The target was RNA 2',3'-cyclic phosphodiesterase from Candidatus Pacearchaeota.

Target sequence: MNTTRTFICIDFPSEIIKEITRVQGLIKRKKFTGKLTKPENLHLTLKFLGNINEEVLKKVQTQLSKIKFPQLECRLVQTGTFNYKLRPRIAWIKILGLNKLQKQIDTTIDSFPQEKRFMSHLTIARIKYTKTPKELINHISQIKTKPLKFQINEFKIKSSELKSPTPIYKTLETYQSTPPTKPKQK

Starting binder, a 69-residue minibinder: MTPEELLKEFLKENEGKHISQSAFAALAEKFEDPELKEVLILAAMSANGDITEEELIEEFLLIIKEQDQ

This is the structural model for those sequences.
């Protein structure tokens, strides 16, 4: 029986990927051991489904196809870290505009546990060690993101396959928002 | 039960299975220390395909063992 590692996510426009990559470059100006999130992995997972077979996938796809949602206005807000014992572990960018869609997906896919702790924080670096933890925390928190707003018109269901050197992602289906009909005049 | 014992029990329960991000987050919810709970939940929910299940397990162990540093 074939199963595939499957998740529901959004991708970002190229200008947002470019800004995130710029921020990651600024993070690297302070030394630490760890990993920057690769550009191909800069997607925000809304719900992880795990390894599911084709029958379960088809049921999920049918459920997702019934979701109606508007074009979402999103924005990057601030950078920060999540720390343990005053040591930074994860550097993130906060993204606004996705909580409503995530909740809608979560309640629609009722054969899976709900994501009660969804945080709309995109991980951009994982930090294993730094000699100067307070300096790194302050550095990351003071990075200025460009005040970019962007539109999200779709979400996707994807599979991943663990292969060296990086996972391979395949978009299984894309779900479109209700498109705007025309700009309001005035 | 200690965080290390909880992780061992979790791994035994999931032996031979793929372990979802939600399962790692559920494990993290069992920890009593609120700061430890929060960091492990975030680590689990932010694994965007950049790390393997094994690497996430190692990350949990690393964080759990650093309680005293």
């Amino acid at each position: 029986m074939n199963t595939t590692r499957t998740f529901i996510c959004i991708d970002f426009p190229s200008e947002i990927i470019k800004e995130i990559t710029r921020v990651q470059g600024l993070i690297k100006r302070k030394k630490f051991t760890g990993k920057l999130t690769k550009p191909e992995n800069l997607h925000l997972t809304l719900k992880f489904l795990g390894n599911i077979n084709e029958e379960v996938l088809k049921k999920v796809q049918t459920q997702l196809s019934k979701i109606k949602f508007p074009q979402l206005e999103c924005r990057l807000v601030q950078t920060g870290t999540f720390n343990y014992k005053l040591r930074p572990r994860i550097a993130w960018i906060k993204i606004l505009g996705l909580n409503k869609l995530q909740k809608q997906i979560d309640t629609t896919i009722d054969s899976f546990p709900q994501e009660k702790r969804f945080m709309s924080h995109l991980t951009i670096a994982r930090i294993k060690y730094t000699k100067t933890p307070k300096e790194l925390i302050n550095h990351i928190s003071q990075i200025k993101t460009k005040p970019l707003k962007f539109q999200i018109n779709e979400f996707k269901i994807k599979s991943s396959e663990l292969k060296s050197p990086t996972p391979i992602y395949k978009t299984l289906e894309t779900y479109q928002s209700t498109p705007p009909t025309k700009p309001k005049q005035k | 039960m200690t965080p290390e014992e909880l992780l061992k029990e979790f791994l035994k329960e999931n032996e031979g299975k793929h372990i979802s991000q939600s399962a790692f987050a559920a494990l993290a919810e069992k920890f009593e220390d609120p700061e430890l709970k929060e960091v492990l939940i975030l680590a689990a929910m932010s694994a965007n395909g950049d790390i393997t299940e094994e690497e996430l397990i190692e990350e949990f162990l690393l964080i759990i063992k650093e309680q005293d540093q």

Every structure and outcome here was predicted by computer, and none was measured in a lab.

The first mutant carried E35D and E38L, both in the binder's third helix. E35 had rested on target Y84 and hydrogen-bonded to the backbone of target K85, while E38 had no lasting partner. Per the model, the pair probably impaired recognition relative to the starting design, which remained the reference. No reliable pose emerged. The shorter aspartate may have fallen short of that backbone, though E38L could also have been responsible.

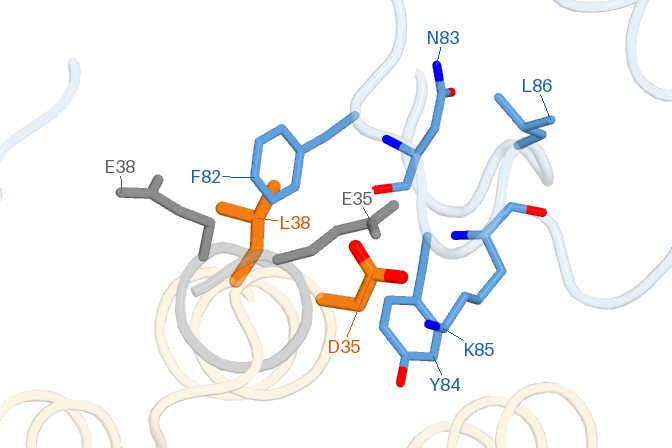
E35D and E38L overlaid on the earlier pose near target F82 through L86, with old side chains gray, new ones orange and target residues blue. In every panel, a dashed line is a polar contact in that particular model; the discussion ignores those that don't recur across predictions.

Next came M45Y in helix 3 and Q67A in helix 4. M45 had only grazed target E115, and Q67 had brushed target Y84 and K85. Afterward, the binder was predicted to hold on more tightly, and this became the reference. Y45 lay against target F48, A67 settled on Y84, and binder S46 gained a backbone hydrogen bond to target R126. Pairing aromatic rings and letting a small side chain nestle against tyrosine could both have helped.

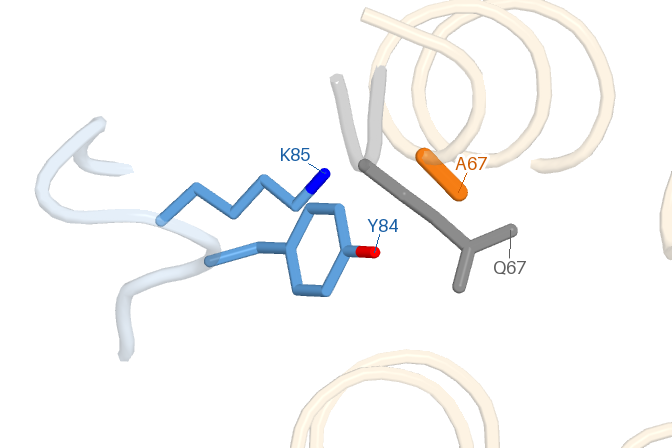
Q67A beside target Y84 and K85.

E38Q and L42K both fell in helix 3. In the new reference, E38 formed a salt bridge with target R117, and L42 leaned on target F82. The computed binding call was essentially unchanged, so the reference stayed. Q38 gave up the bridge and just reached target M119, while K42 touched both F82 and M119. Binder S46 also gained a hydrogen bond to target T123, so gains may have offset the loss.

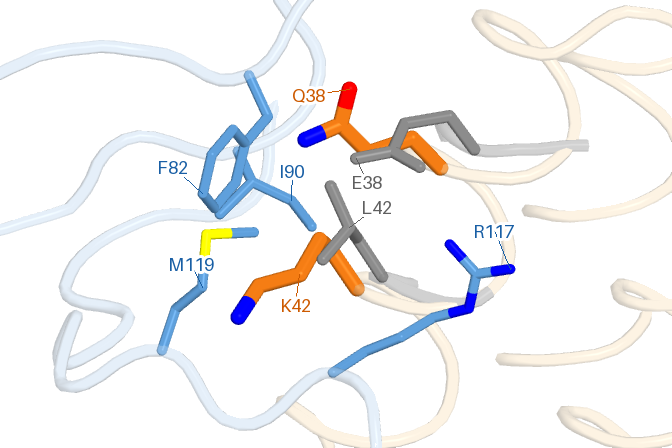
L42K and E38Q among target F82, I90, R117 and M119.

The binder was then changed by E29D in helix 2 and A47Q in helix 3. E29 had no consistent contact in this reference, and A47 lightly touched target R126. What followed was a predicted impairment, and both were dropped. D29 skimmed target K116 and R117, and Q47 skimmed target H43 and T123. Such faint contacts did not explain the decline.

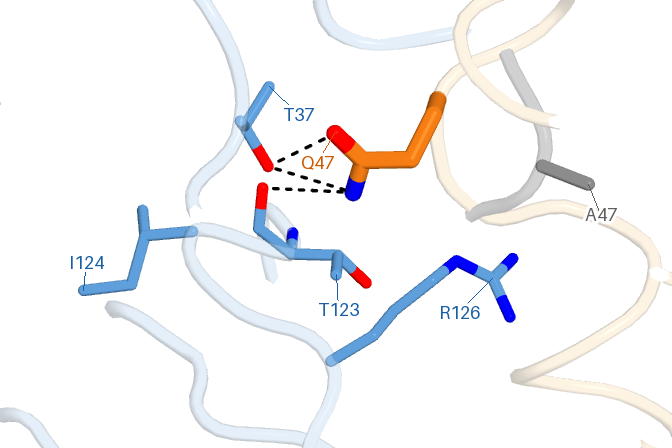
A47Q near target T37, T123, I124 and R126, with the old binder overlaid on the new pose.

Another mutant combined E35R with Y45S, replacing the glutamate on target Y84 and K85 and the tyrosine on target F48. According to the model, recognition probably suffered severely, and the reference stood. The binder had no dependable placement. Arginine put a positive charge beside a target lysine, and serine removed an aromatic ring; either could have been costly.

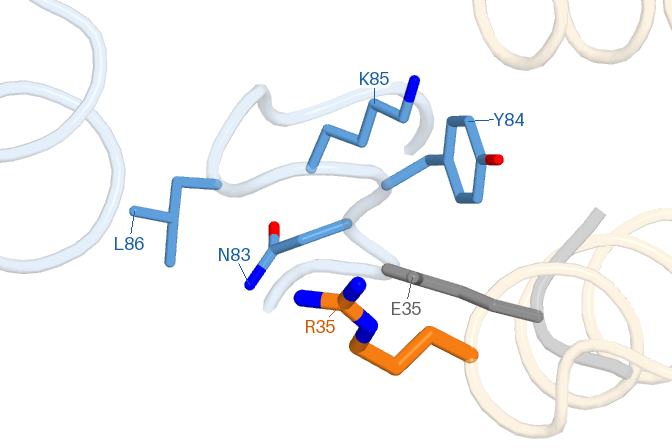
E35R beside target N83, Y84, K85 and L86.

E35W was paired with L62D, which replaced a helix 4 leucine lying along target K128. This binder was expected to hold on far more loosely and was discarded. Again there was no trustworthy pose. Tryptophan could not accept a hydrogen bond as glutamate had, and aspartate offered little surface for the lysine's hydrocarbon stem. All three replacements of E35 had now accompanied a lost pose, although none was tested alone.

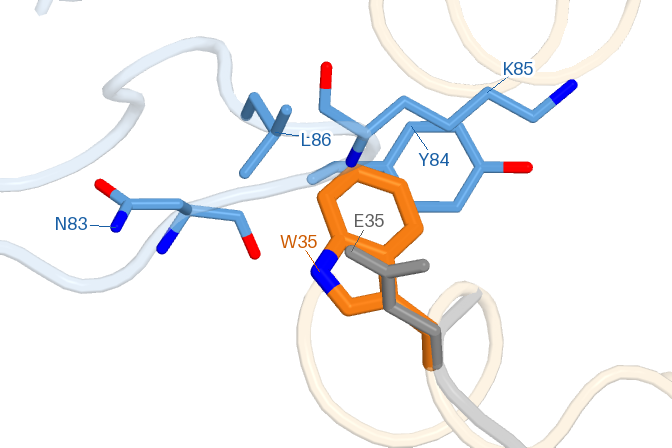
E35W overlaid on the earlier pose, near target N83 through L86.

H18D and Q21E altered a binder loop and neighboring helix 2. H18 had touched target L162, while Q21 hydrogen-bonded to target R5 and sat against target F48. The predicted binding call was an improvement, making this the reference. D18 formed a salt bridge with target K163 and a backbone hydrogen bond to target N51. E21 kept F48 and now made a salt bridge with R5. Binder S20 and N48 also picked up contacts with target G50 and H43, respectively. Matching acids to the target's positive charges was the likely benefit, though the two contributions could not be separated.

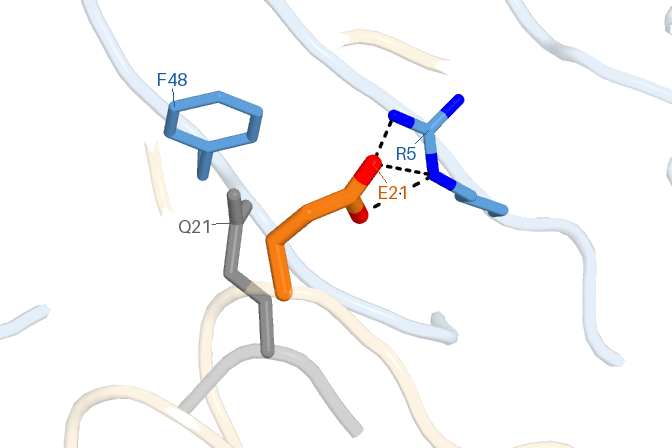
Q21E with target R5 and F48.

L36M and L62F replaced two binder leucines, one on target Y84 and the other on target K128. The modelled consequence was weaker binding, and neither was kept. M36 stayed on Y84, but F62 moved over to target R89. Around it, binder E59 switched its salt bridge from target R126 to R89, binder E66 traded its R89 bridge for contact with Y84, and binder A67 left Y84. The ring may have disturbed helix 4's network of charge pairs.

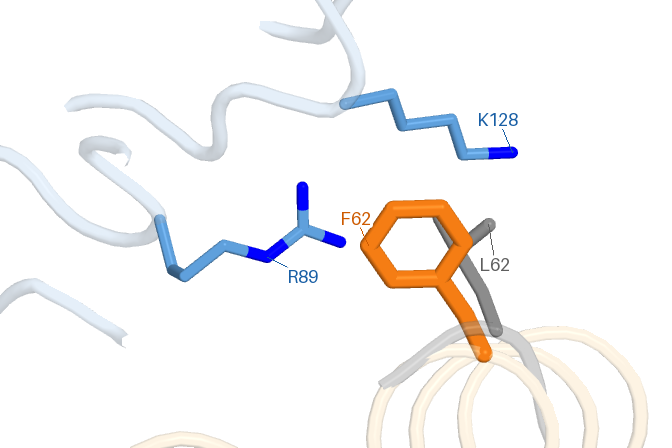
L62F near target R89 and K128.

L42Q came alone, at the helix 3 position facing target F82. Per the model, it probably enhanced recognition, and it joined the reference. Q42 still lay against F82. Elsewhere, binder D33 gained a hydrogen bond to target Y84, and binder E66 a salt bridge to target R87. Like lysine earlier, glutamine apparently supplied enough hydrocarbon for the ring while carrying a polar tip. The new bonds elsewhere suggested a small shift in how the binder sat.

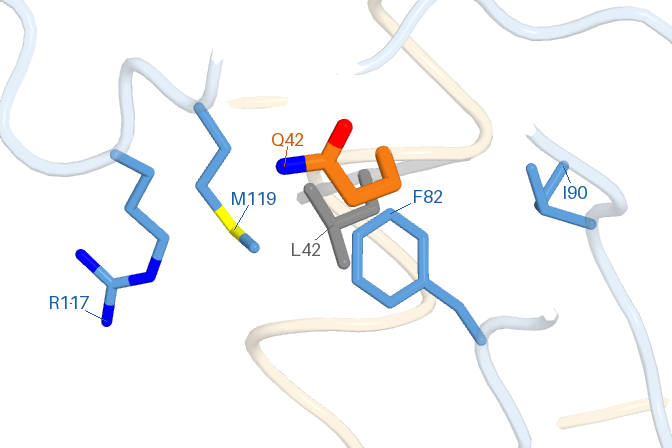
L42Q among target F82, I90, R117 and M119.

L62F was then tried by itself, again replacing the leucine on target K128. The binder's predicted grip was looser than the reference's, so leucine stayed. F62 touched both K128 and target R89. Here the decline belonged to this one substitution, although the contacts gave no clear cause. Touching more of the target had not meant a better fit.

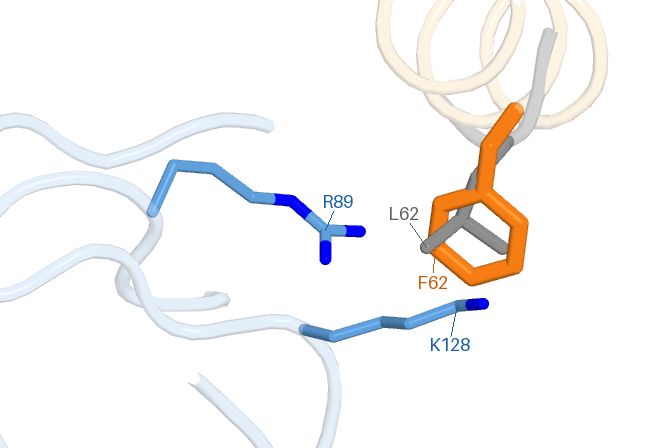
The single substitution L62F with target R89 and K128.

The next mutant contained D33W, in the loop before helix 3, and K37E, within that helix. D33 had hydrogen-bonded to target Y84, and K37 had glanced off target R117. The computed call was a sharp weakening, and the reference was retained. The model could not place the binder with confidence. Exchanging a small hydrogen-bond acceptor for a bulky ring was a plausible cause, but K37E could not be cleared.

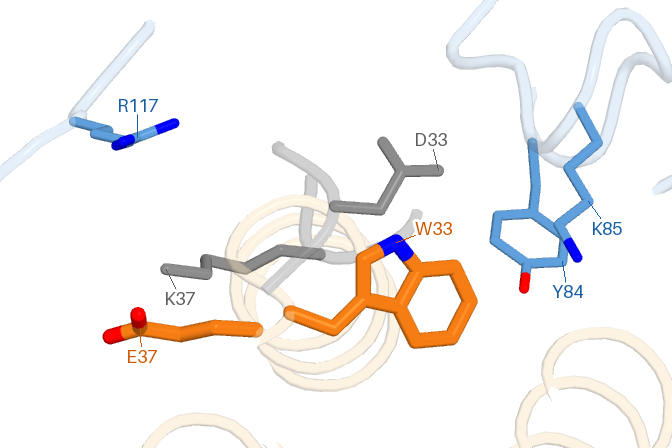
D33W and K37E near target Y84, K85 and R117.

The binder was also changed by K37I and L62Y, at the light contact with target R117 and the contact with target K128. No net effect on binding was predicted, and neither was adopted. I37 still only brushed R117, and Y62 stayed on K128. Backbone hydrogen bonds from binder D50 to target K35 and from binder E66 to target K85 disappeared. Position 62 could therefore accommodate a ring, at least alongside K37I. Unlike phenylalanine, tyrosine did not lean on target R89, which may have mattered.

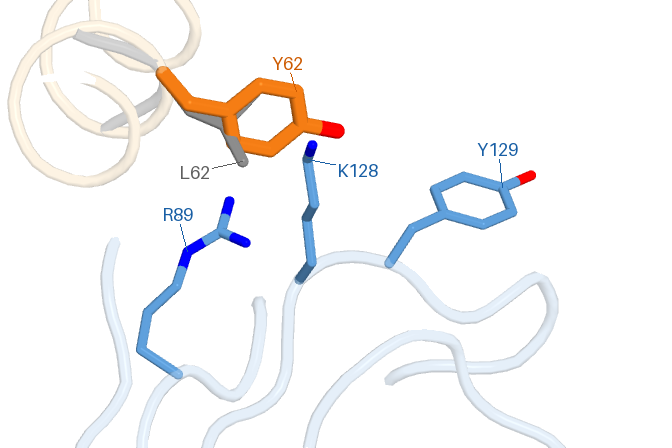
L62Y near target R89, K128 and Y129.

L36A shortened the helix 3 leucine resting on target Y84. The model suggested that recognition probably stayed intact, and the reference did not change. A36 still reached Y84, although binder V39 and A67 lost touch with it, and binder E58 gained a salt bridge to target K128. Leucine's full bulk seemed dispensable, perhaps helped by that compensation.

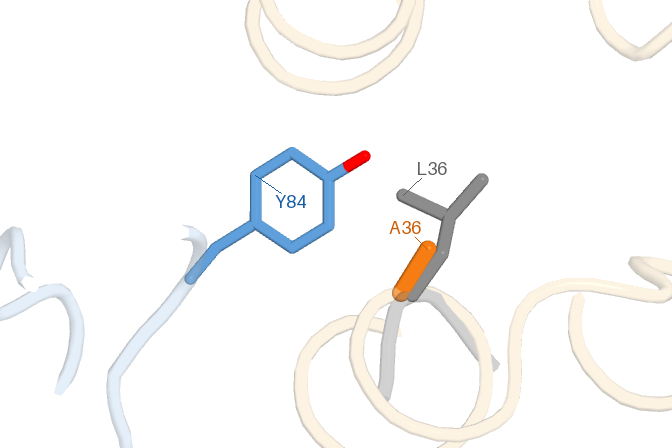
L36A against target Y84.

S46G and D50E altered helix 3 and the following loop. S46 had touched target T123 and hydrogen-bonded to target R126 through both side chain and backbone. D50 had rested on target T37 and N41, with hydrogen bonds to N41, the K38 backbone and, through its own backbone, K35. With both substitutions, the binder was expected to hold on more tightly, and it became the reference. G46 kept only the backbone bond to R126, E50 kept everything except the K35 bond, and binder Y45 gained contact with target M119. A shorter contact list did not explain the gain. Glycine may have allowed a closer approach, or glutamate a more comfortable reach.

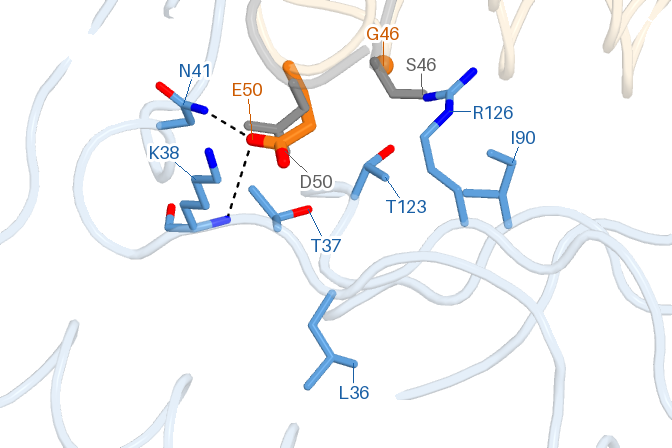
D50E and S46G among target L36, T37, K38, N41, I90, T123 and R126.

Q42D and E50D then replaced the glutamine on target F82 and the glutamate on target T37, K38 and N41. The predicted call was weakened binding, and both were rejected. D42 stayed on F82 and formed a salt bridge with target R117, D50 recovered the K35 bond, and binder S20 touched target G50. However, binder E29 lost its own bridge to R117, and binder V39 left target F82 and N83. The short acid at 42 may have competed for R117 and loosened nearby packing, though the reversal at 50 could also have contributed.

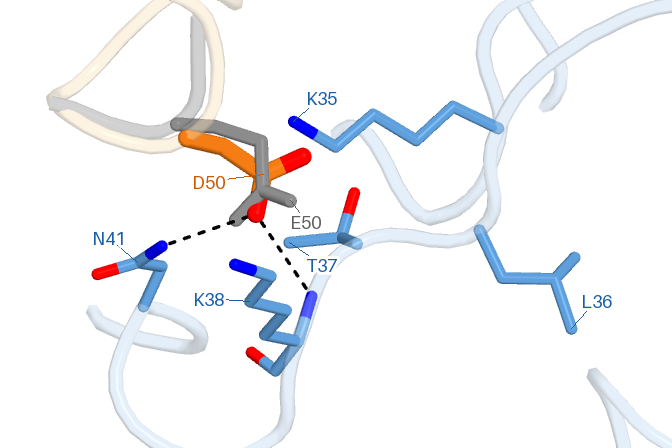
E50D beside target K35, L36, T37, K38 and N41.

The best design overall carried H18D, Q21E, L42Q, M45Y, S46G, D50E and Q67A. It was predicted to bind far better than the start, with a confidently modelled interface.

Final sequence: MTPEELLKEFLKENEGKDISESAFAALAEKFEDPELKEVLIQAAYGANGEITEEELIEEFLLIIKEADQ

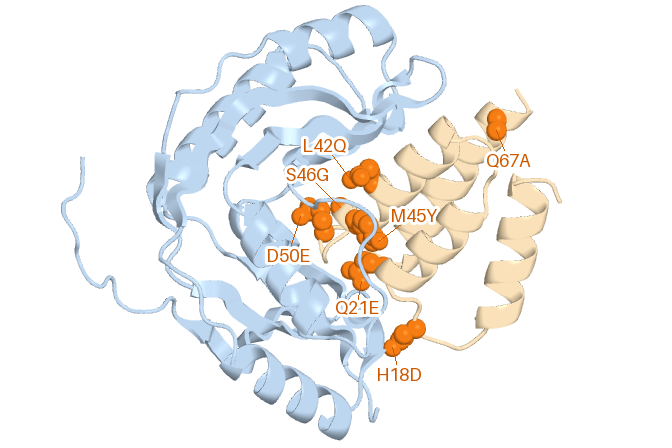
The final complex, with the target pale blue, the binder pale orange and side chains that differ from the start as orange spheres.

For this target, the predictions favored binder acids placed to meet its many positive charges: E21 at R5, E29 and E38 at R117, E55 at K35, E59 at R126, and E66 at R87 and R89. They also favored covering its aromatic rings. Binder Y45 and E21 lay on target F48, V39 and Q42 on F82, and L36, V39, I63 and A67 around Y84, where binder D33 and E35 added hydrogen bonds to Y84 and the K85 backbone.

In between, the preferred design used the backbone of binder A43 and G46 to hold target R126. Its loop offered polar side chains, N48 for target H43 and T45, and E50 for target K38 and N41. Position 42 did best with a neutral polar side chain, while 36 tolerated alanine.

The clearest thing to avoid was phenylalanine at binder position 62. With less certainty, because those substitutions came in pairs, the predictions argued against replacing E35, adding bulk at 33, shrinking Y45, or putting aspartate at 42 or 62.